# Reading a helical groove: how edits to a small binder change its predicted fit

One tyrosine on this target offers a binder two things at once: an aromatic ring to pack against and a hydroxyl group that can hydrogen-bond. Around it, the site is built from helices that display isoleucines, alanines and a few charged residues. The target is 6-phospho-3-hexuloisomerase from Bacillaceae, an enzyme that interconverts sugar phosphates.

Target: MNDITDRIISEITSVTEKTLELNDFDELVGFVSSAERLFIAGEGRSGLVGKMIAMRLMHAGYHVYVIGETITPSITENDLLIVLSGSGTTKNLVEMAKTTSKSNAKIVSFTTNADSEIANLSHITVRVPAATKHRRKDEPETIQPLGNQFDQSLHIILDAFIIYLASNTENKDQKSWKDRHANLE

The binder is a 64-residue minibinder that meets the site mainly through two helices, called helix 1 and helix 2 here.

Starting design: SAPMTEAEFERAQERFLRRMAEIRASGDPDSDEQKAARRRALARLIRAMIRFLASNLFDDDDDQ

Structure prediction before any mutation:
Amino acid sequence: MNDITDRIISEITSVTEKTLELNDFDELVGFVSSAERLFIAGEGRSGLVGKMIAMRLMHAGYHVYVIGETITPSITENDLLIVLSGSGTTKNLVEMAKTTSKSNAKIVSFTTNADSEIANLSHITVRVPAATKHRRKDEPETIQPLGNQFDQSLHIILDAFIIYLASNTENKDQKSWKDRHANLE
Amino acid sequence: SAPMTEAEFERAQERFLRRMAEIRASGDPDSDEQKAARRRALARLIRAMIRFLASNLFDDDDDQ
């Protein structure tokens, strides 16, 4: 069992280090900070990661919605869609990106495939060079099933990015984050 | 690698925030040196985060 967990940790470490080398996170800070509202979209396990990071973005002082929830309004030109898709080809997420583009809103995607349809619709593509369920030839090796390596790496990258984002804003202290956390749980 | 407590991870976050403030005070934010320094600080934070999660997610003790 320890060999399995050590291998998983090594995989995530390698993917996240490459993610930092491949992408300009300062440009991403600019897009997130200038948006009036953030809209988070993802399916399956990536959608669950999306819900977790939406809570942290709210703690950090951002106005954020998760696509498909009861109170989620229509996206408009001053908003940012953040799309989480390992393949970059998830059908429903492609359609959301197309609708967002027609509304003149901005799109950021997190994906393994910078040439995917979702990436081509995005203003910023954050490449997360992880294995997906497709096991394409240029994907890294993994002992994990399906897209687990992608979803784990995505979660770590997004949690770290939110701390990075907070270091560039006035809402970076732990007390203000705790004050915004739900008190009826 | 060594396990990491919640308190140790909180200190790692505080060190990251202090380091980011030092980098911002030291020069041109658009320079290659500043960009590389910020990326290295973020990489250190990510390594600490992975160690912290490994200490709590894969532990067979279930937080006993």

The tyrosine is the target's Tyr164. Every structure and every verdict below is computed by a prediction model, not measured in a lab. Each step edits the parent, meaning the best design so far.

## Leu42 to Ile and Ala43 to Arg

Q: Leu42 and Ala43 are neighbors on the binder's helix 2. What happens if Leu42 becomes a branched isoleucine and Ala43 a long, charged arginine?

A: The edited design is less likely to bind, by the model, so the parent stays as it was. Leu42 packs on the target's Leu20, Ala160 and Tyr164, while Ile42 keeps only Leu20 and Tyr164. Arg43 makes just glancing contact with the target's Leu20, Glu17 and Glu21. The lost packing at 42 may matter, but the two edits are not separated.

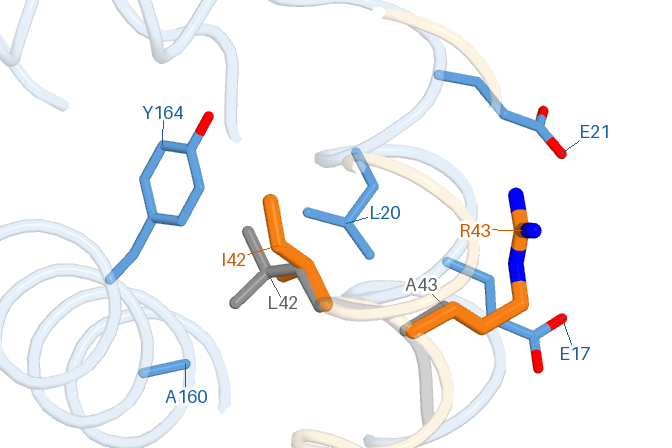
Leu42 to Ile and Ala43 to Arg, with the old side chains in gray, the new ones in orange and the target's Glu17, Leu20, Glu21, Ala160 and Tyr164 in blue. Only one of the repeated predictions is pictured each time, with dashes for its possible hydrogen bonds; the text goes by what most predictions agree on, which may be fewer bonds.

## Leu17 to Ile and Ala54 to Leu

Q: Leu17 is on helix 1 and Ala54 is toward the end of helix 2. Does reshaping one and enlarging the other help?

A: This pair is predicted to bind worse than the parent, and neither edit is kept. Leu17 packs on the target's Ser167; Ile17 packs on the target's Lys172 instead. At 54, both alanine and leucine pack on the target's Ile9, so the extra bulk brings no new partner. The contacts do not settle which edit does the harm.

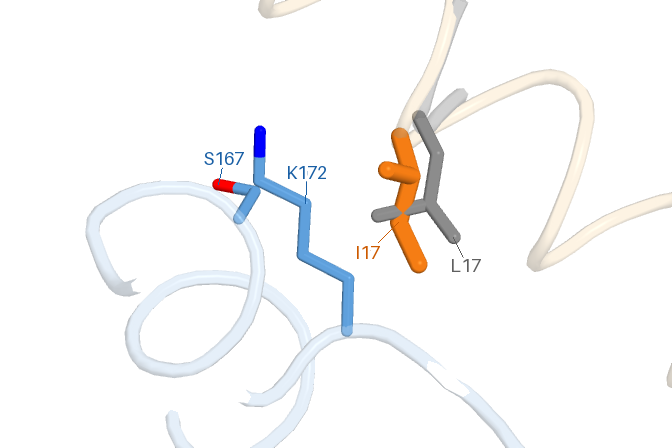
Leu17 to Ile, shown with the target's Ser167 and Lys172.

## Pro3 to Tyr and Leu53 to Trp

Q: Pro3 lies in the loop before helix 1, and Leu53 faces the target from helix 2. What do two large aromatic residues do in their places?

A: By the model, the design is now more likely to bind, and both edits carry forward into a new parent. Leu53 packs only on the target's Ile156, whereas Trp53 packs on Ile156, Ile8, Ile12 and Gln152. Pro3 has no steady contact, and Tyr3 adds only a light touch on the target's Thr5. The broad, largely nonpolar tryptophan ring probably suits these isoleucines, though the edits were made together.

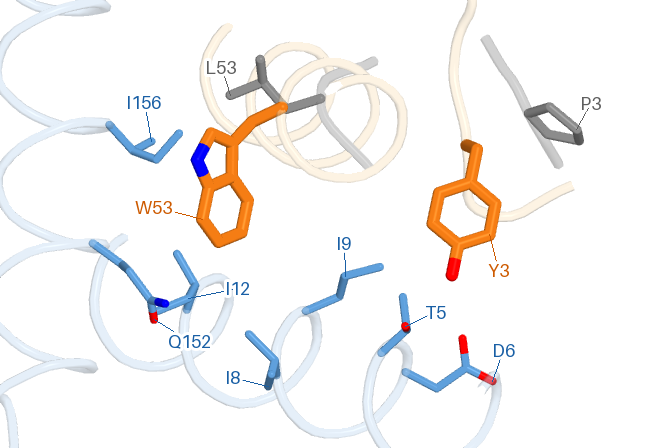
Leu53 to Trp and Pro3 to Tyr, shown with the target's Thr5, Asp6, Ile8, Ile9, Ile12, Gln152 and Ile156.

## Arg38 to Ser and Met49 to Ser

Q: Arg38 begins the contact surface of helix 2, and Met49 sits further along it. Can both be cut down to serine?

A: The model expects worse binding, and the parent is unchanged. Arg38 forms a salt bridge with the target's Asp26 and also hydrogen-bonds to and packs on Tyr164; Ser38 only grazes Tyr164. Met49 packs on the target's Ile156, Asp159 and Ala160, and Ser49 keeps Ile156 alone. The likely cost is lost charge pairing, lost packing or both, even though the binder's Arg24 gains contact with the target's Ser167.

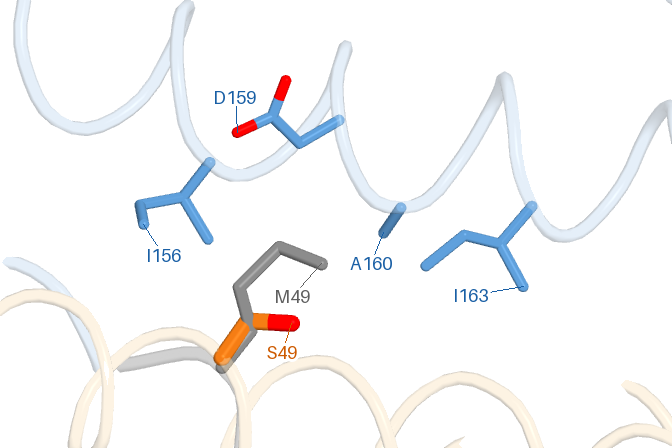
Met49 to Ser, shown with the target's Ile156, Asp159, Ala160 and Ile163.

## Leu42 to Phe

Q: Position 42 comes up again, this time alone. What does a flat aromatic ring do there?

A: It is predicted to bind better, and Phe42 joins the parent. Leu42 packs on the target's Leu20, Ala160 and Tyr164. Phe42 keeps all three and adds Phe25 and Phe161. A larger aromatic side chain plausibly fits this greasy, ring-rich patch, and the gain comes despite the loss of Arg38's hydrogen bond to the target's Tyr164.

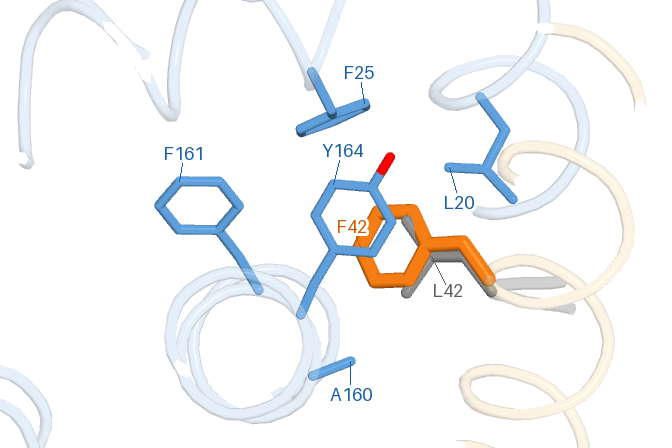
Leu42 to Phe, shown with the target's Leu20, Phe25, Ala160, Phe161 and Tyr164.

## Tyr3 to Trp and Arg38 to Met

Q: What if the loop's Tyr3 grows to tryptophan while Arg38, on helix 2, gives up its charge for methionine?

A: The model rates this far less likely to bind, and the parent stands. Tyr3 packs on the target's Ile9 in the parent, but Trp3 finds no lasting contact. Arg38's salt bridge with the target's Asp26 and its packing on Tyr164 shrink to a faint touch on Asp26. Methionine cannot pair with an acid, which may explain part of the drop; the loop edit may explain some too.

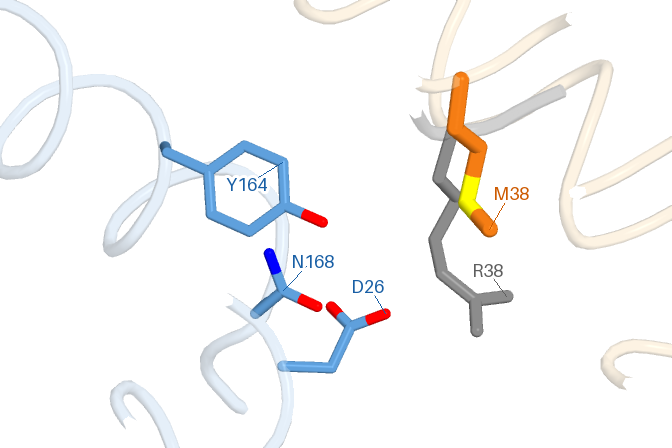
Arg38 to Met, shown with the target's Asp26, Tyr164 and Asn168.

## Arg38 to Met and Ile50 to Val

Q: Here Arg38 to Met is joined by a small trim on the same helix, Ile50 to Val. How does this pair fare?

A: Much worse, according to the prediction, so neither edit is kept. Met38 again loses the salt bridge with the target's Asp26, keeping only slight contact with Tyr164. Ile50 packs on the target's Ile12, Thr13, Thr16 and Ile156, but the shorter Val50 holds only Ile156. Lost charge pairing and lost packing are both reasonable suspects.

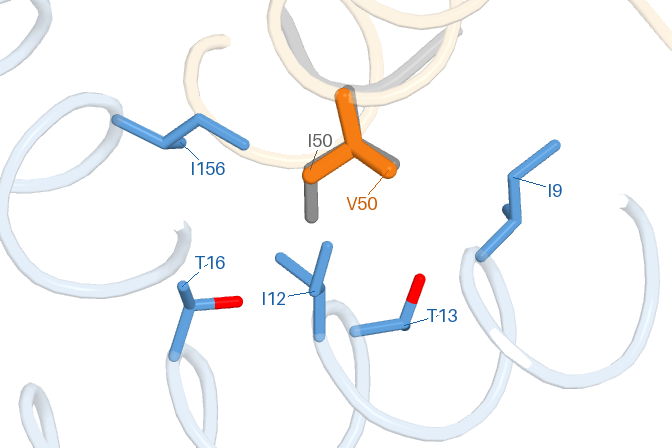
Ile50 to Val, shown with the target's Ile9, Ile12, Thr13, Thr16 and Ile156.

## Phe42 to Trp and Leu45 to Phe

Q: If aromatic bulk is available at 42, what about more of it? Phe42 becomes tryptophan, and nearby Leu45 becomes phenylalanine.

A: The design is predicted to bind far worse, and the parent keeps Phe42 and Leu45. Trp42 holds the target's Leu20, Phe25, Ala160 and Tyr164 but loses Phe161. Phe45 packs on the same Ala160 and Ile163 as Leu45 did. Over on helix 1, Phe16 loses the target's Ile163 and Ser167, and Met20 loses Ser167. The added size may crowd the interface, though the pair cannot show which residue is to blame.

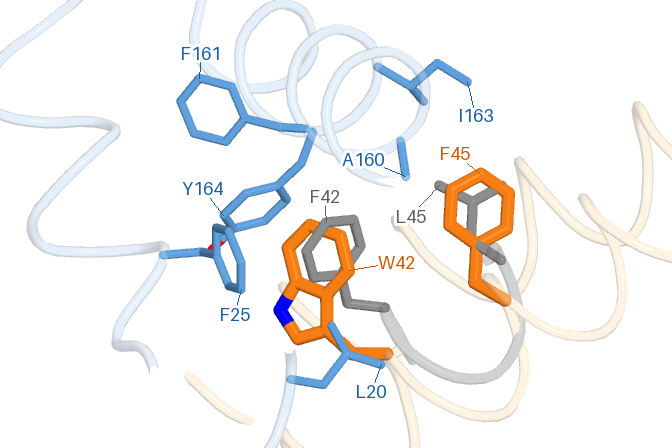
Phe42 to Trp and Leu45 to Phe, shown with the target's Leu20, Phe25, Ala160, Phe161, Ile163 and Tyr164.

## Arg38 to Gln and Phe42 to Leu

Q: Can a neutral but polar glutamine stand in for Arg38 while Phe42 returns to leucine?

A: This version is less likely to bind, by the model, and is set aside. Gln38 hydrogen-bonds to the target's Tyr164 but has no salt bridge with Asp26. Leu42 packs on the target's Leu20 and Tyr164, without the Phe25, Ala160 and Phe161 contacts of Phe42. Arg24 gains hydrogen bonds to the target's Ser167 and Asn168, yet these do not appear to make up for the lost charge pairing and packing.

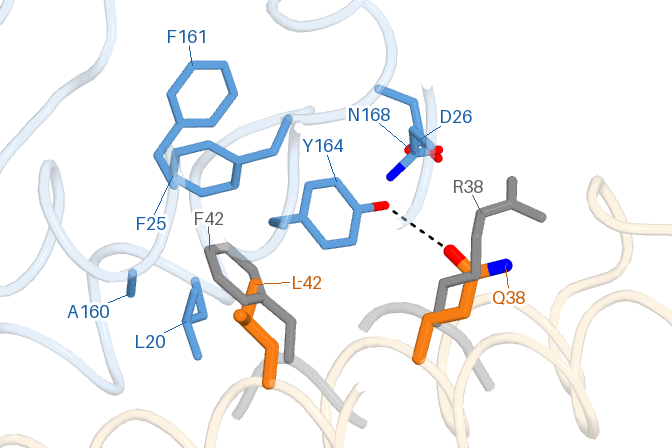
Phe42 to Leu and Arg38 to Gln, shown with the target's Leu20, Phe25, Asp26, Ala160, Phe161, Tyr164 and Asn168.

## Arg38 to Gln and Ala54 to Val

Q: What if Phe42 stays, Arg38 becomes glutamine, and Ala54 near the end of helix 2 becomes valine?

A: Predicted binding falls sharply, and the parent does not change. Gln38 now only brushes the target's Asp26 and Tyr164. Val54 packs on the target's Ile9, just as Ala54 does, while Ile46 loses Thr16. The missing salt bridge is a plausible cause, but the contacts do not explain why the drop is so large.

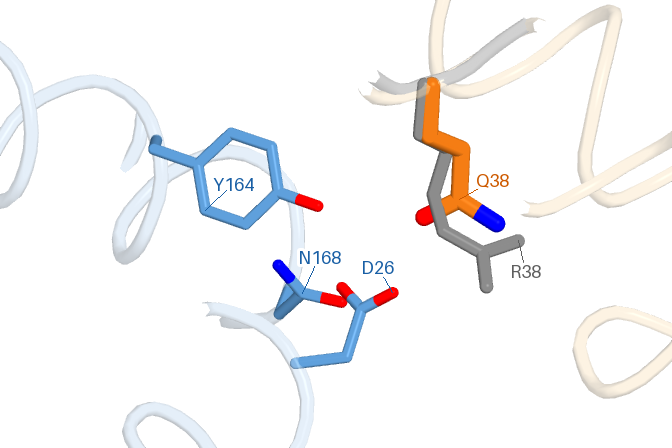
Arg38 to Gln, shown with the target's Asp26, Tyr164 and Asn168.

## Arg24 to Tyr and Ala43 to Arg

Q: Arg24 sits at the far end of helix 1, and Ala43 is on helix 2. What follows when one loses its charge and the other gains one?

A: The pair is predicted to bind better, and both edits enter the parent. Arg24 hydrogen-bonds to the backbone of the target's Ser167. Tyr24 instead hydrogen-bonds to Asn168 and packs on Asn168, Asn171 and Lys172. Arg43 forms a salt bridge with the target's Glu17 and packs on Glu17 and Leu20, where Ala43 scarcely reached Leu20. Opposite charges offer a simple reason for the second change, but the two cannot be credited separately.

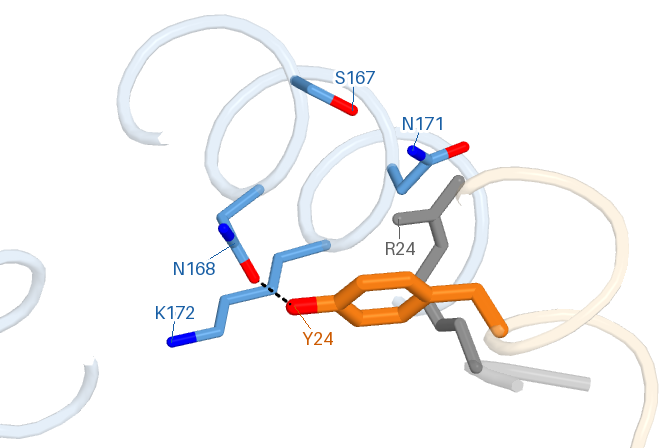
Arg24 to Tyr, shown with the target's Ser167, Asn168, Asn171 and Lys172.

## Ala2 to Leu and Leu17 to Phe

Q: Do larger nonpolar side chains help at Ala2, in the opening loop, and at Leu17, on helix 1?

A: The model sees practically no difference, so the parent is retained. Leu2 packs on the target's Asp6 and Ile9, where Ala2 made only light contact with Ile9. Phe17 packs on the target's Ile163 and Ser167, where Leu17 just reached Ser167. More contact appears at both positions without a predicted benefit, and the contacts do not say why.

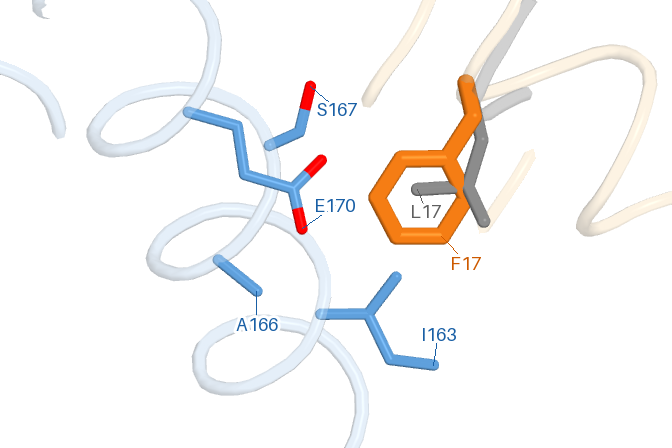
Leu17 to Phe, shown with the target's Ile163, Ala166, Ser167 and Glu170.

## Phe16 to Tyr and Arg39 to Tyr

Q: Phe16 is on helix 1 and Arg39 is near the start of helix 2. What do two tyrosines, each with a ring and a hydroxyl, bring?

A: Binding is predicted to be worse, and neither tyrosine is kept. Tyr16 gains a hydrogen bond to the target's Ser167 but loses Phe16's packing on Tyr164. Tyr39 hydrogen-bonds to the backbone of the target's Asn23 and Phe25 and packs on Phe25, well beyond Arg39's slight contact with Leu20. Arg38 also stops packing on the target's Tyr164. Lost packing around that ring may outweigh the new polar contacts.

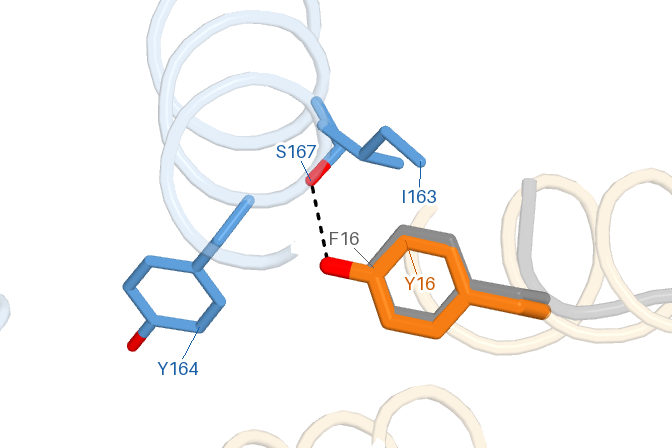
Phe16 to Tyr, shown with the target's Ile163, Tyr164 and Ser167.

## Met49 to Gln

Q: Met49 is tested on its own. Does helix 2 need a nonpolar residue here?

A: Apparently not: the prediction is about level with the parent, which stays in place. Met49 packs on the target's Ile156, Asp159 and Ala160, and Gln49 keeps the first two. Glutamine is similar in length, which may be why it is tolerated.

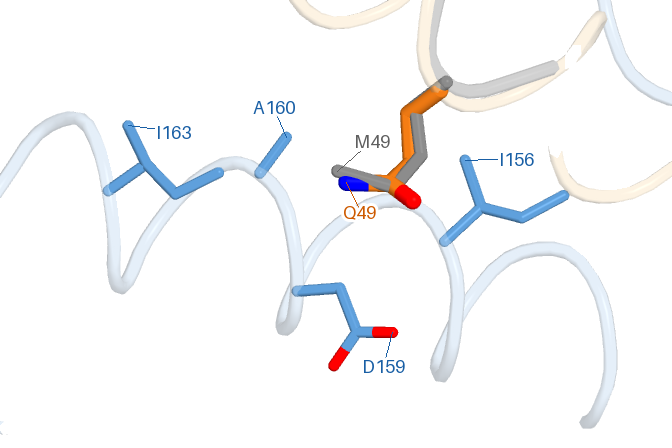
Met49 to Gln, shown with the target's Ile156, Asp159, Ala160 and Ile163.

## Arg47 to Tyr and Met49 to Arg

Q: What if the charge on helix 2 moves, with Arg47 becoming tyrosine and Met49 becoming arginine?

A: The design is as likely to bind as before, by the model, and the parent is not replaced. Arg47's salt bridge with the target's Glu17 gives way to Tyr47's hydrogen bond to Glu17 and packing on Glu17 and Thr13. Arg49 gains a salt bridge with the target's Asp159 and still packs on Ile156 and Asp159, but loses Ala160. One salt bridge replaces another, which may be why the result is even.

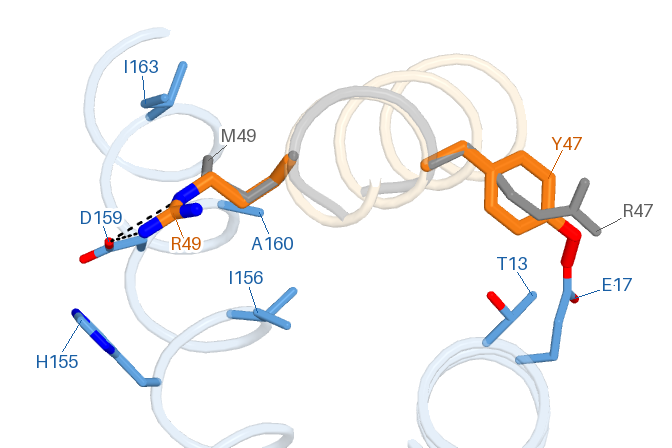
Met49 to Arg and Arg47 to Tyr, shown with the target's Thr13, Glu17, His155, Ile156, Asp159, Ala160 and Ile163.

## The best design

The overall best is the parent formed when Tyr24 and Arg43 came in. It also carries Tyr3, Phe42 and Trp53, and is predicted to bind far better than the starting design.

Final design: SAYMTEAEFERAQERFLRRMAEIYASGDPDSDEQKAARRRAFRRLIRAMIRFWASNLFDDDDDQ

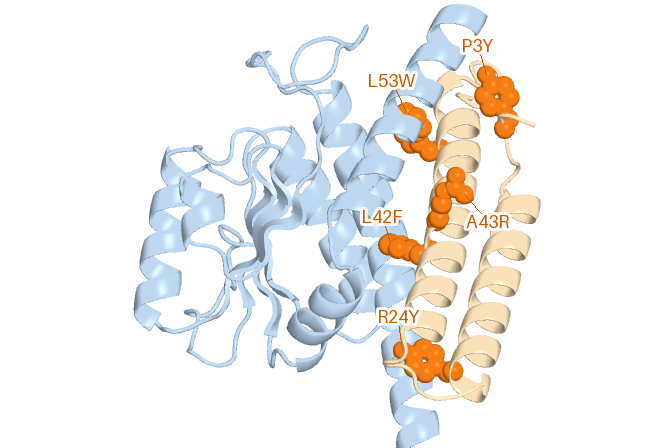
The whole final complex, with the target in pale blue, the binder in pale orange and the side chains that differ from the start as orange spheres.

## What this target wants from a binder

The predictions favor a helix that fills the target's greasy groove and pairs with the acids along its edge. The clearest lesson is at 42, where phenylalanine, tested alone, beats leucine by reaching the target's Phe25 and Phe161. Isoleucine, tryptophan and a return to leucine all appear in weaker designs, though always beside another edit. At 53, tryptophan looks well suited to the target's isoleucines, with the caution that it arrived with Tyr3.

Position 38 favors arginine, near the target's Asp26 and Tyr164. Serine, methionine and glutamine all lose the salt bridge, and every design carrying them is predicted to be worse, but none was tested alone. Arg43 can pair with the target's Glu17 and Tyr24 can engage Asn168; their benefit is known only as a pair, and Arg43 also appeared in a weaker design alongside Ile42.

Phe16 and Ile50 are best kept as nonpolar packing residues, a cautious reading since their replacements also came in pairs. Position 49 is more forgiving: glutamine alone changes little, and arginine is tolerated together with Tyr47. What to avoid is giving up the charge at 38, trimming side chains that fill the groove, or assuming that more bulk or more contacts must help.